Design review of a minibinder against a recombinase from Alcaligenaceae

Target sequence: MKGRPVTVEQKRFHDQMASLGCIASWKDGFFDPMVSIHHIDGRTKPNAHWLVLPLSAGNHQHGTGAPGRIAVHPHKGQFEARYGKQMDLLRECIQMLLARGVDVPEAELEAAGMKKENPATAVTVLGAIQRYTEVY

Starting binder sequence: QSIIEPFREIFEEFLKLFPEKEQEKFRKHFEKQIKNIKKQASDEESLRKLLEQMGIYFYVQMSKLYEKLQAAKQ

Modelled complex:
């Protein structure tokens, strides 16, 4: 079965995810903005284009990046042991987008198994991040 | 780098919410990230933007762990 087409809304979400840099590289202690979109569970299921991660080449495909990077393809078990379960990483990325004030589509939140944040909680998280940035 | 020290002070205040073992893990990760973004930044504005992204990342990671620790007390 061929993969599903990507909608405009899903492409926007992918661009926002890519703007975070590689989630695995963040866990390794550095920012890597050179990423591609990895599909957690293939391209054919109804939610396929919502279940994605921004990964550097070396964290996405074995042998395509710096030595010592653990790539989800084909080393899924090692990848998850080091960085966490892929669905947990997805939720962390979504939380980073929400903390930036990005409007995350309801379909994405549902696909990731996340509840819509209440406004008071969102303001508190944003306020804490603003203190980090407003020191300057 | 003068803009990094106030950022570090804020980070240290958030660390106080965690057990010492977890503080050391976060601190090691924080200092590694600082070292790397100092190399990546080309000027003061790019350094500020990288610190902002780093702050968002750490806040999400620390919030997730804090929630797990509070749930474990149930």
């Amino acid at each position: 079965m061929k993969g599903r087409p990507v909608t405009v809304e899903q492409k926007r979400f992918h661009d926002q995810m890519a703007s975070l840099g590689c989630i695995a590289s963040w866990k390794d202690g550095f920012f890597d903005p050179m990423v591609s979109i990895h599909h957690i569970d293939g391209r054919t299921k109804p939610n396929a284009h919502w279940l994605v991660l921004p990964l550097s080449a070396g964290n996405h495909q074995h042998g395509t990046g710096a030595p010592g990077r653990i790539a989800v393809h084909p080393h899924k078990g090692q990848f998850e042991a080091r960085y966490g379960k892929q669905m947990d990483l997805l939720r962390e990325c979504i939380q980073m987008l929400l903390a930036r004030g990005v409007d995350v589509p309801e379909a994405e939140l549902e696909a990731a198994g996340m509840k819509k944040e209440n406004p008071a909680t969102a303001v508190t998280v944003l306020g804490a991040i603003q203190r980090y940035t407003e020191v300057y | 780098q003068s803009i990094i020290e106030p950022f570090r002070e804020i980070f240290e205040e958030f660390l106080k919410l965690f057990p010492e073992k977890e503080q050391e893990k976060f601190r090691k990760h924080f200092e590694k990230q600082i070292k790397n973004i100092k190399k990546q930044a080309s000027d003061e504005e790019s350094l500020r933007k990288l610190l902002e992204q780093m702050g968002i990342y750490f806040y999400v990671q620390m919030s997730k762990l804090y929630e797990k620790l509070q749930a474990a007390k149930q």

All structures and the effects of all mutations were inferred by computation, and none were measured.

Step 1. The mutation was V to I at position 60, in the binder's third helix, where valine lay against target E92, Q95 and M96. Its predicted effect was to reduce binding relative to the starting design, which remained the baseline. Isoleucine reached the same residues, so the contacts did not explain the loss, though its extra carbon may have crowded a snug site.

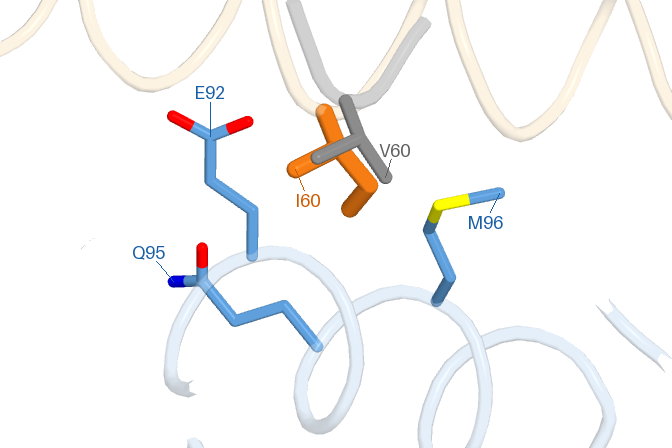
V to I at position 60 beside target E92, Q95 and M96, with the old side chain gray, the new one orange and the target's residues blue. Here and below, any dashes link polar atoms that lie close in one sampled model; only those that persist from model to model count as bonds in the text.

Step 2. Two mutations were combined: I to Q at position 10, in the first helix, and E to L at position 52, in the third. I10 had rested on target Y132, and E52 on target T133. The predicted call was no difference, and the baseline stood. Q10 still met Y132, while L52 only grazed T133, suggesting that neither site depended on its original chemistry.

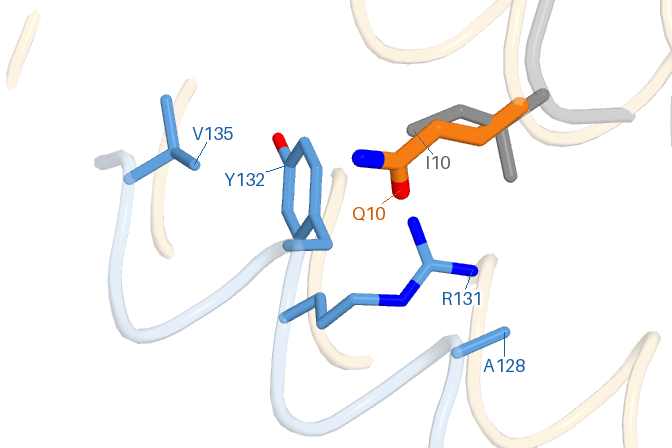
I to Q at position 10, with target A128, R131, Y132 and V135.

Step 3. The mutation was Y to A at position 57, where the third helix's tyrosine lay against target W26, K27 and M96. In this variant, the binder's predicted hold on the target was far weaker, and it was discarded. The complex could no longer be modeled with confidence. The large ring probably bridged these two stretches of the target, a gap that alanine's methyl group could not fill.

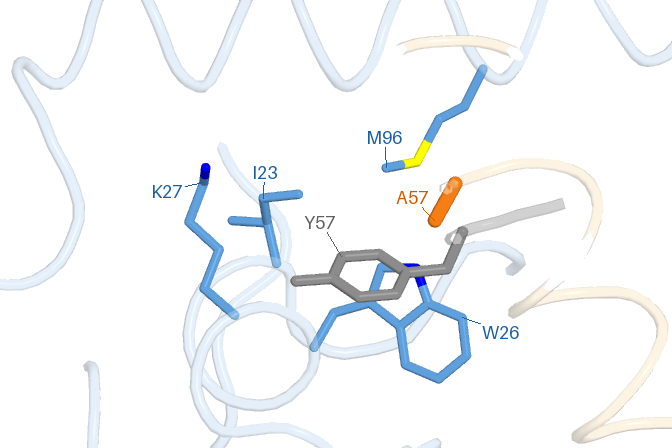
Y to A at position 57, with target I23, W26, K27 and M96.

Step 4. Here E to Q at position 52 was modeled alone, replacing the glutamate that touched target T133. It appeared to leave predicted binding unaffected and was not kept. Glutamine, similar in shape but neutral, made the same contact, so the negative charge seemed unimportant.

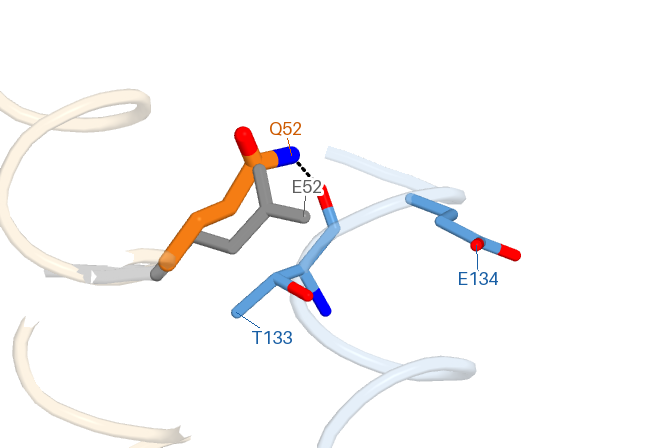
E to Q at position 52, with target T133 and E134.

Step 5. The mutations were P to Q at position 6 and Q to L at position 53. P6, in the first helix, had touched target Y136, while Q53, in the third, sat against target W26 and F31. The pair made the binder superior to the baseline in predicted binding, and both were carried forward. Q6 met Y132, and L53 kept both aromatic partners and added target L20. Binder Y59 also traded target I129 for A122. Leucine plausibly suited this oily patch better than an amide, and removing proline may have steadied the first helix, but neither mutation was tested alone.

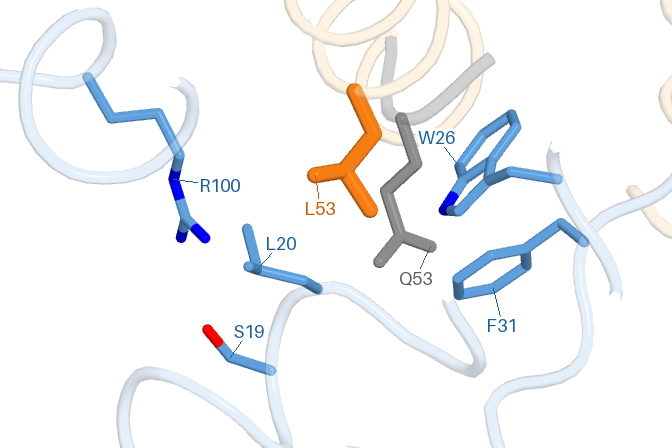
Q to L at position 53, with target L20, W26, F31 and R100.

Step 6. This step paired I to Y at position 10 with Y to M at position 57. I10 had touched target Y132, and Y57 target W26, K27 and M96. Under these mutations, the predicted interface became much weaker, and both were dropped. Y10 moved to target A128, and M57 retained only M96. Binder I3 and L51 picked up Y132, but binder H29 lost target W26 and K27, and binder K32 lost its packing against target G29. Given step 3, the missing ring at position 57 was the likelier cause, although Y10 could have contributed.

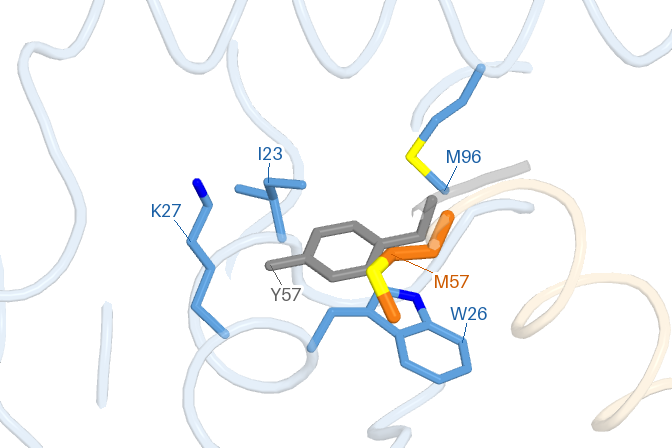
Y to M at position 57, with target I23, W26, K27 and M96.

Step 7. The mutation was Q to L at position 33, in the second helix. Glutamine had lain against target W26 and G29 and hydrogen-bonded to the W26 backbone. The predicted effect was to improve binding, and this variant became the baseline. Leucine gave up the hydrogen bond, kept both neighbors and also reached target F30. Covering this aromatic stretch with a nonpolar side chain was apparently worth more than the polar bond.

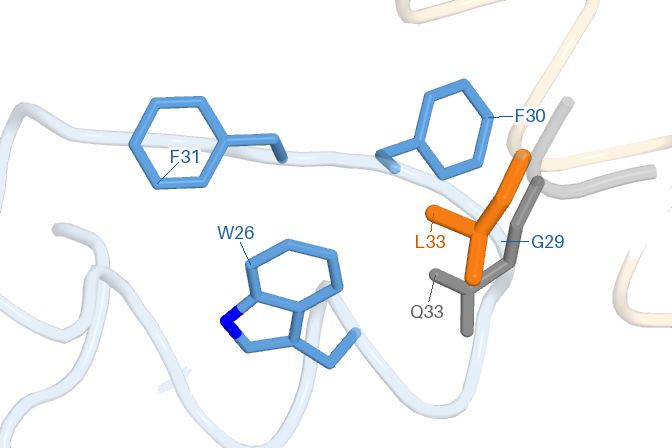
Q to L at position 33, with target W26, G29, F30 and F31.

Step 8. The mutation was E to Q at position 67, late in the third helix, where glutamate had no consistent contact with the target. The call from the prediction was no difference, so E67 stayed. Glutamine found no lasting partner either, as would fit a position outside the interface.

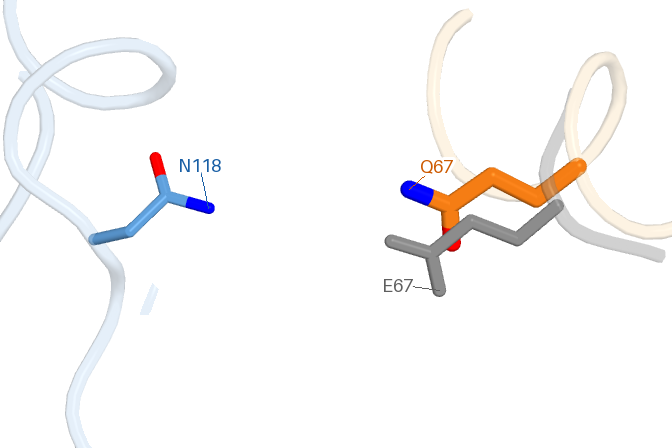
E to Q at position 67, with target N118.

Step 9. The mutation was Y to F at position 59. This third-helix tyrosine had covered target A99, T121, A122 and V125 and hydrogen-bonded to the A122 backbone. The binder's modeled hold was unchanged, and the baseline was retained. Phenylalanine covered the same residues without the bond, implying that the hydroxyl added little.

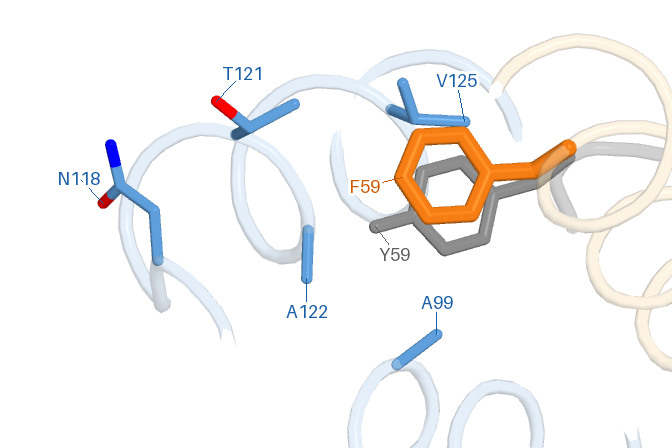
Y to F at position 59, with target A99, T121, A122 and V125.

Step 10. The next model carried N to S at position 36, in the second helix, where asparagine touched target F30 and hydrogen-bonded to the backbone of target G29. Predicted binding appeared unaffected, and N36 stayed. Serine kept F30 and bonded to the backbone of target F31 instead, so one backbone bond to this loop may have replaced another.

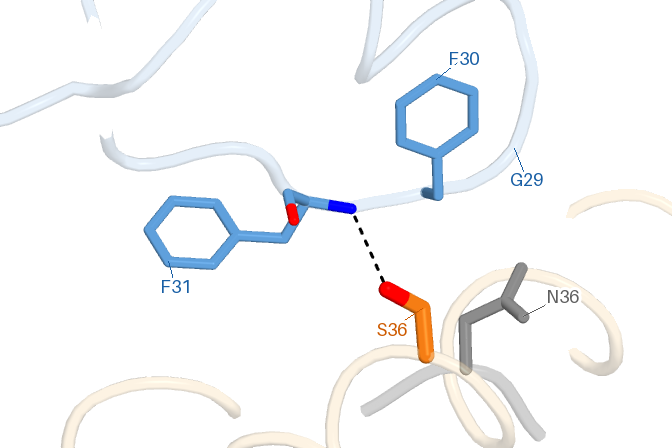
N to S at position 36, with target G29, F30 and F31.

Step 11. Two first-helix mutations were made, F to Y at position 7 and F to Q at position 14. F7 had rested on target Y132, and F14 on target V125 and A128. The binder came out on par with the baseline in predicted binding, and neither was adopted. Y7 had no stable contact, Q14 only brushed target I129, and binder Y59 lost V125. Shedding this packing without a penalty suggested that the first helix played a secondary part.

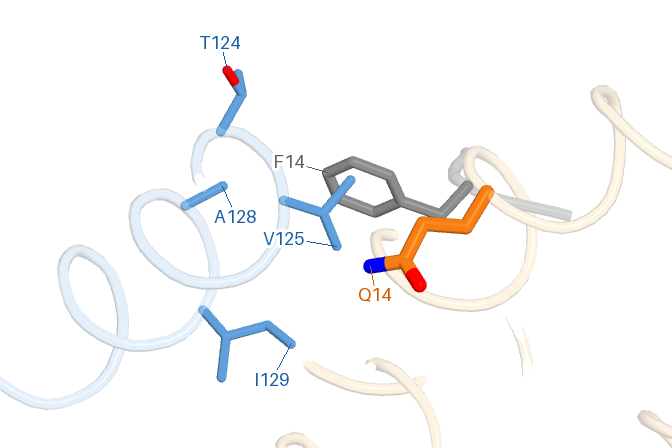
F to Q at position 14, with target T124, V125, A128 and I129.

Step 12. The mutation was Q to M at position 6, where the baseline's glutamine lay against target Y132 and Y136. The computed interface became neither stronger nor weaker, so Q6 remained. Methionine made no persistent contact. The glutamine's contacts thus seemed an unlikely source of the gain in step 5, though a benefit from removing proline was still possible.

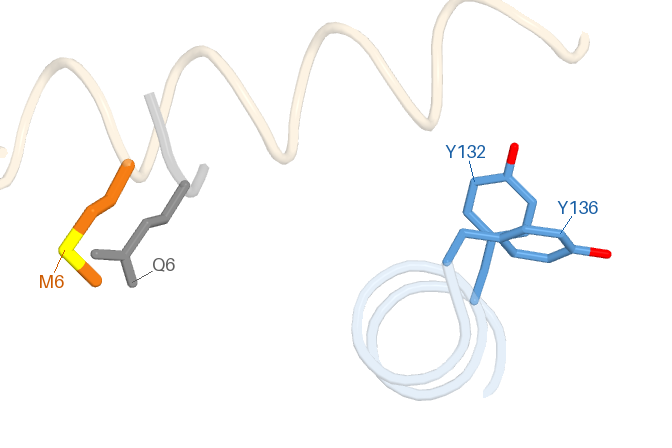
Q to M at position 6, with target Y132 and Y136.

Step 13. The mutation was I to T at position 56, in the third helix, where isoleucine touched target M96 and R100. It did essentially nothing to predicted binding and was set aside. Threonine, also branched near the backbone, kept both partners. Binder L53 exchanged target L20 for R100, while binder I3 gained target Y136 and binder Y59 gained target I129. These adjustments may have compensated for the smaller, more polar side chain.

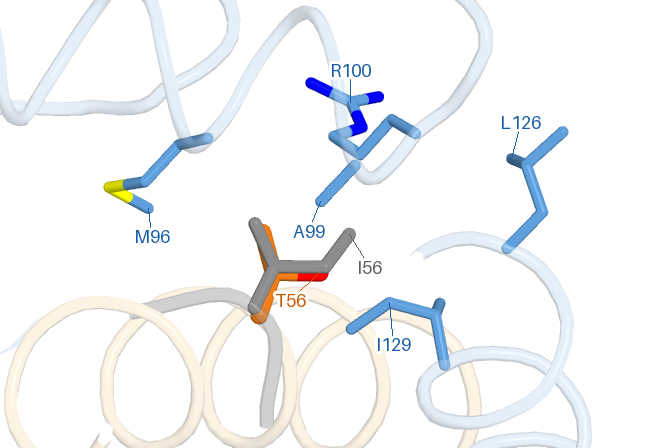
I to T at position 56, with target M96, A99, R100 and I129.

Step 14. The mutations were Q to V at position 40 and Y to Q at position 59. Q40, in the second helix, had touched target F31 and hydrogen-bonded to its backbone, while Y59 had covered target A99, T121, A122 and V125. The predicted call was no difference, and the baseline held. V40 fell out of regular contact, and Q59 lay on target V125 and L126. Binder N36 moved its backbone bond from target G29 to F31, perhaps standing in for Q40.

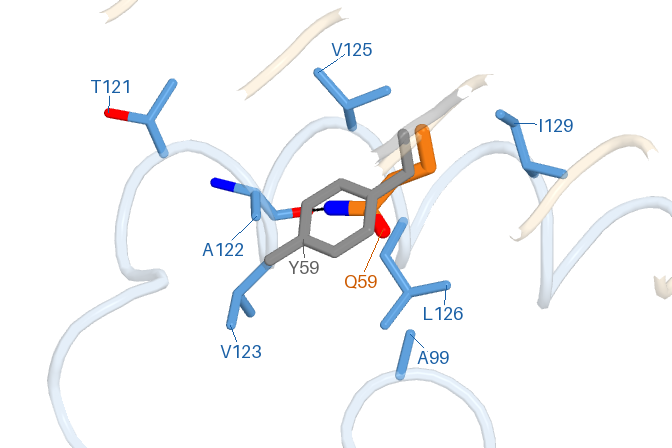
Y to Q at position 59, with target A99, A122, V125 and L126.

Step 15. This step combined Y to K at position 59 with E to D at position 67. Y59 had occupied the patch around target A122, and E67 had no regular partner. The binder's predicted hold was unchanged, and neither was kept. K59 touched target A99 and L126, while D67 stayed clear of the target. With aromatic, polar and charged replacements all tolerated, position 59 appeared undemanding.

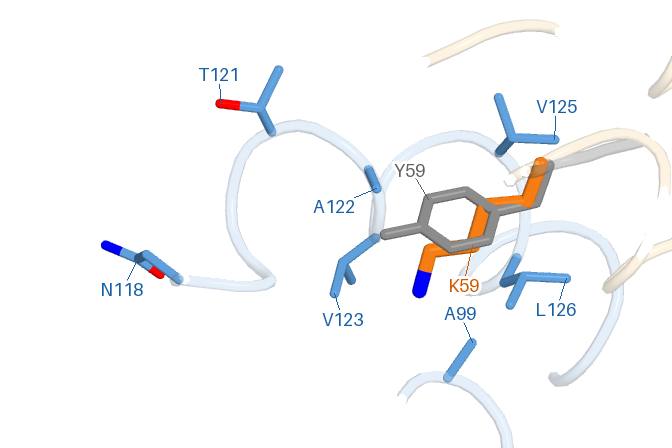
Y to K at position 59, with target A99, A122, V125 and L126.

Step 16. F to Q at position 14 was modeled on its own, removing the ring that rested on target V125 and A128. It appeared to leave computed binding unaffected, and F14 stayed. Glutamine made only glancing contact with target A128 and I129. As in step 11, the ring seemed dispensable to the interface.

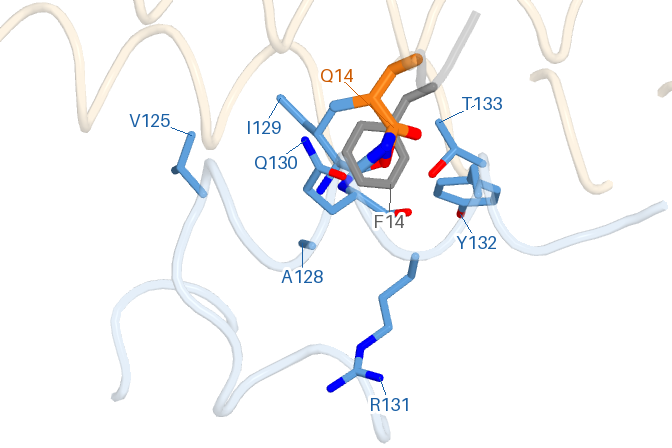
F to Q at position 14, with target V125, A128, I129 and Y132.

Step 17. The mutation was L to K at position 33, where leucine covered target W26, G29 and F30. It left the binder far inferior to the baseline in predicted binding and was rejected. Lysine kept W26 and G29 and bonded to the W26 backbone, but lost F30. The binder shifted on the target, and its H29 lost both the bond to W26 and the contact with target K27. A charge on this aromatic surface probably unsettled the second helix.

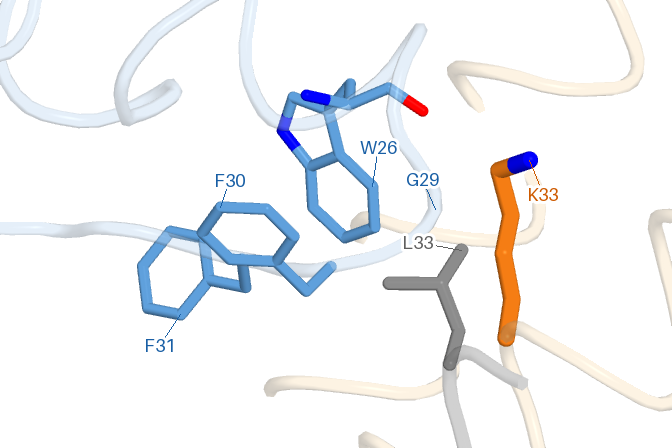
L to K at position 33, with target W26, G29, F30 and F31.

Step 18. The mutations were F to V at position 7 and K to L at position 64. F7 had touched target Y132, and K64, in the third helix, formed a salt bridge with target E92. The predicted interface became neither stronger nor weaker, leaving the baseline in place. V7 had no reliable contact, and L64 leaned on E92 without the charge pair. The salt bridge seemed to add little, possibly because water competed for it.

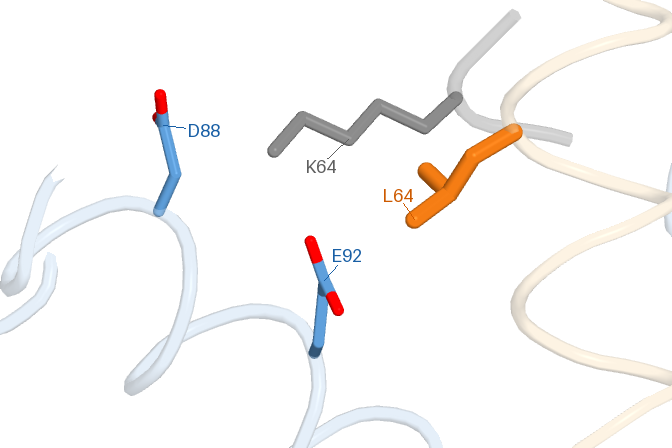
K to L at position 64, with target D88 and E92.

Step 19. The mutation was L to E at position 33, again replacing the leucine on target W26, G29 and F30. Its predicted effect was to reduce binding, and L33 was retained. Glutamate kept those neighbors and added hydrogen bonds to the backbone of target F30 and F31, so lost contacts were not the explanation. The cost of partly burying a charge was a plausible cause, consistent with leucine also outperforming glutamine and lysine here.

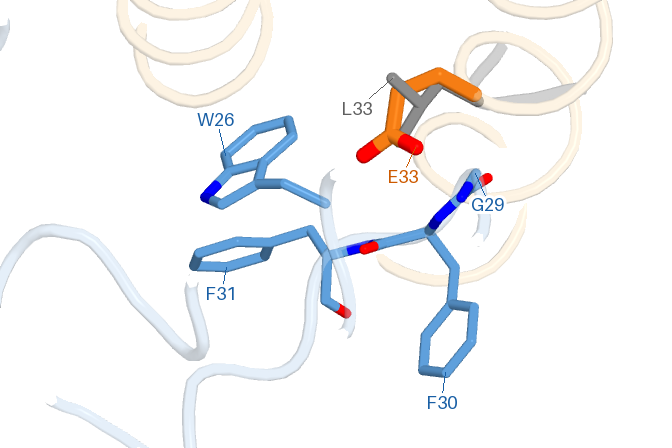
L to E at position 33, with target W26, G29, F30 and F31.

The best design was the baseline set in step 7, carrying P to Q at position 6, Q to L at position 33 and Q to L at position 53. It had a confidently modeled interface and was predicted to bind far better than the starting design.

Final binder sequence: QSIIEQFREIFEEFLKLFPEKEQEKFRKHFEKLIKNIKKQASDEESLRKLLELMGIYFYVQMSKLYEKLQAAKQ

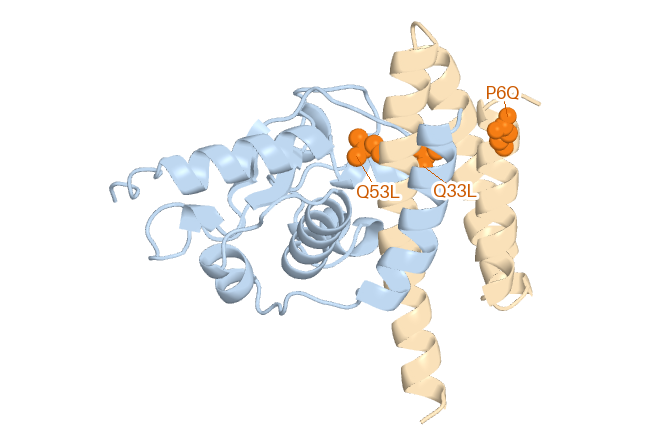
The whole final complex, with the target pale blue, the binder pale orange and the side chains that differ from the start as orange spheres.

The predictions favored nonpolar coverage of target W26 and the adjoining G29, F30 and F31 loop by the binder's second and third helices. They favored tyrosine at binder position 57, spanning target W26, K27 and M96, and leucine at position 33. Leucine at position 53, against target L20, W26 and F31, probably helped as well, although it arrived with a second mutation. Position 60 did better with valine than with the larger isoleucine. Binder H29, K32, R48, L50, M54 and Q61 also contacted the target but were never varied, so their importance remained unknown.

Binder positions 6, 7, 10, 14, 36, 40, 52, 56, 59, 64 and 67 each accepted a replacement, some only tested in pairs, with no clear change in predicted binding. The predictions argued against removing the ring at position 57, enlarging position 60, or placing either charge at position 33, even where doing so added hydrogen bonds.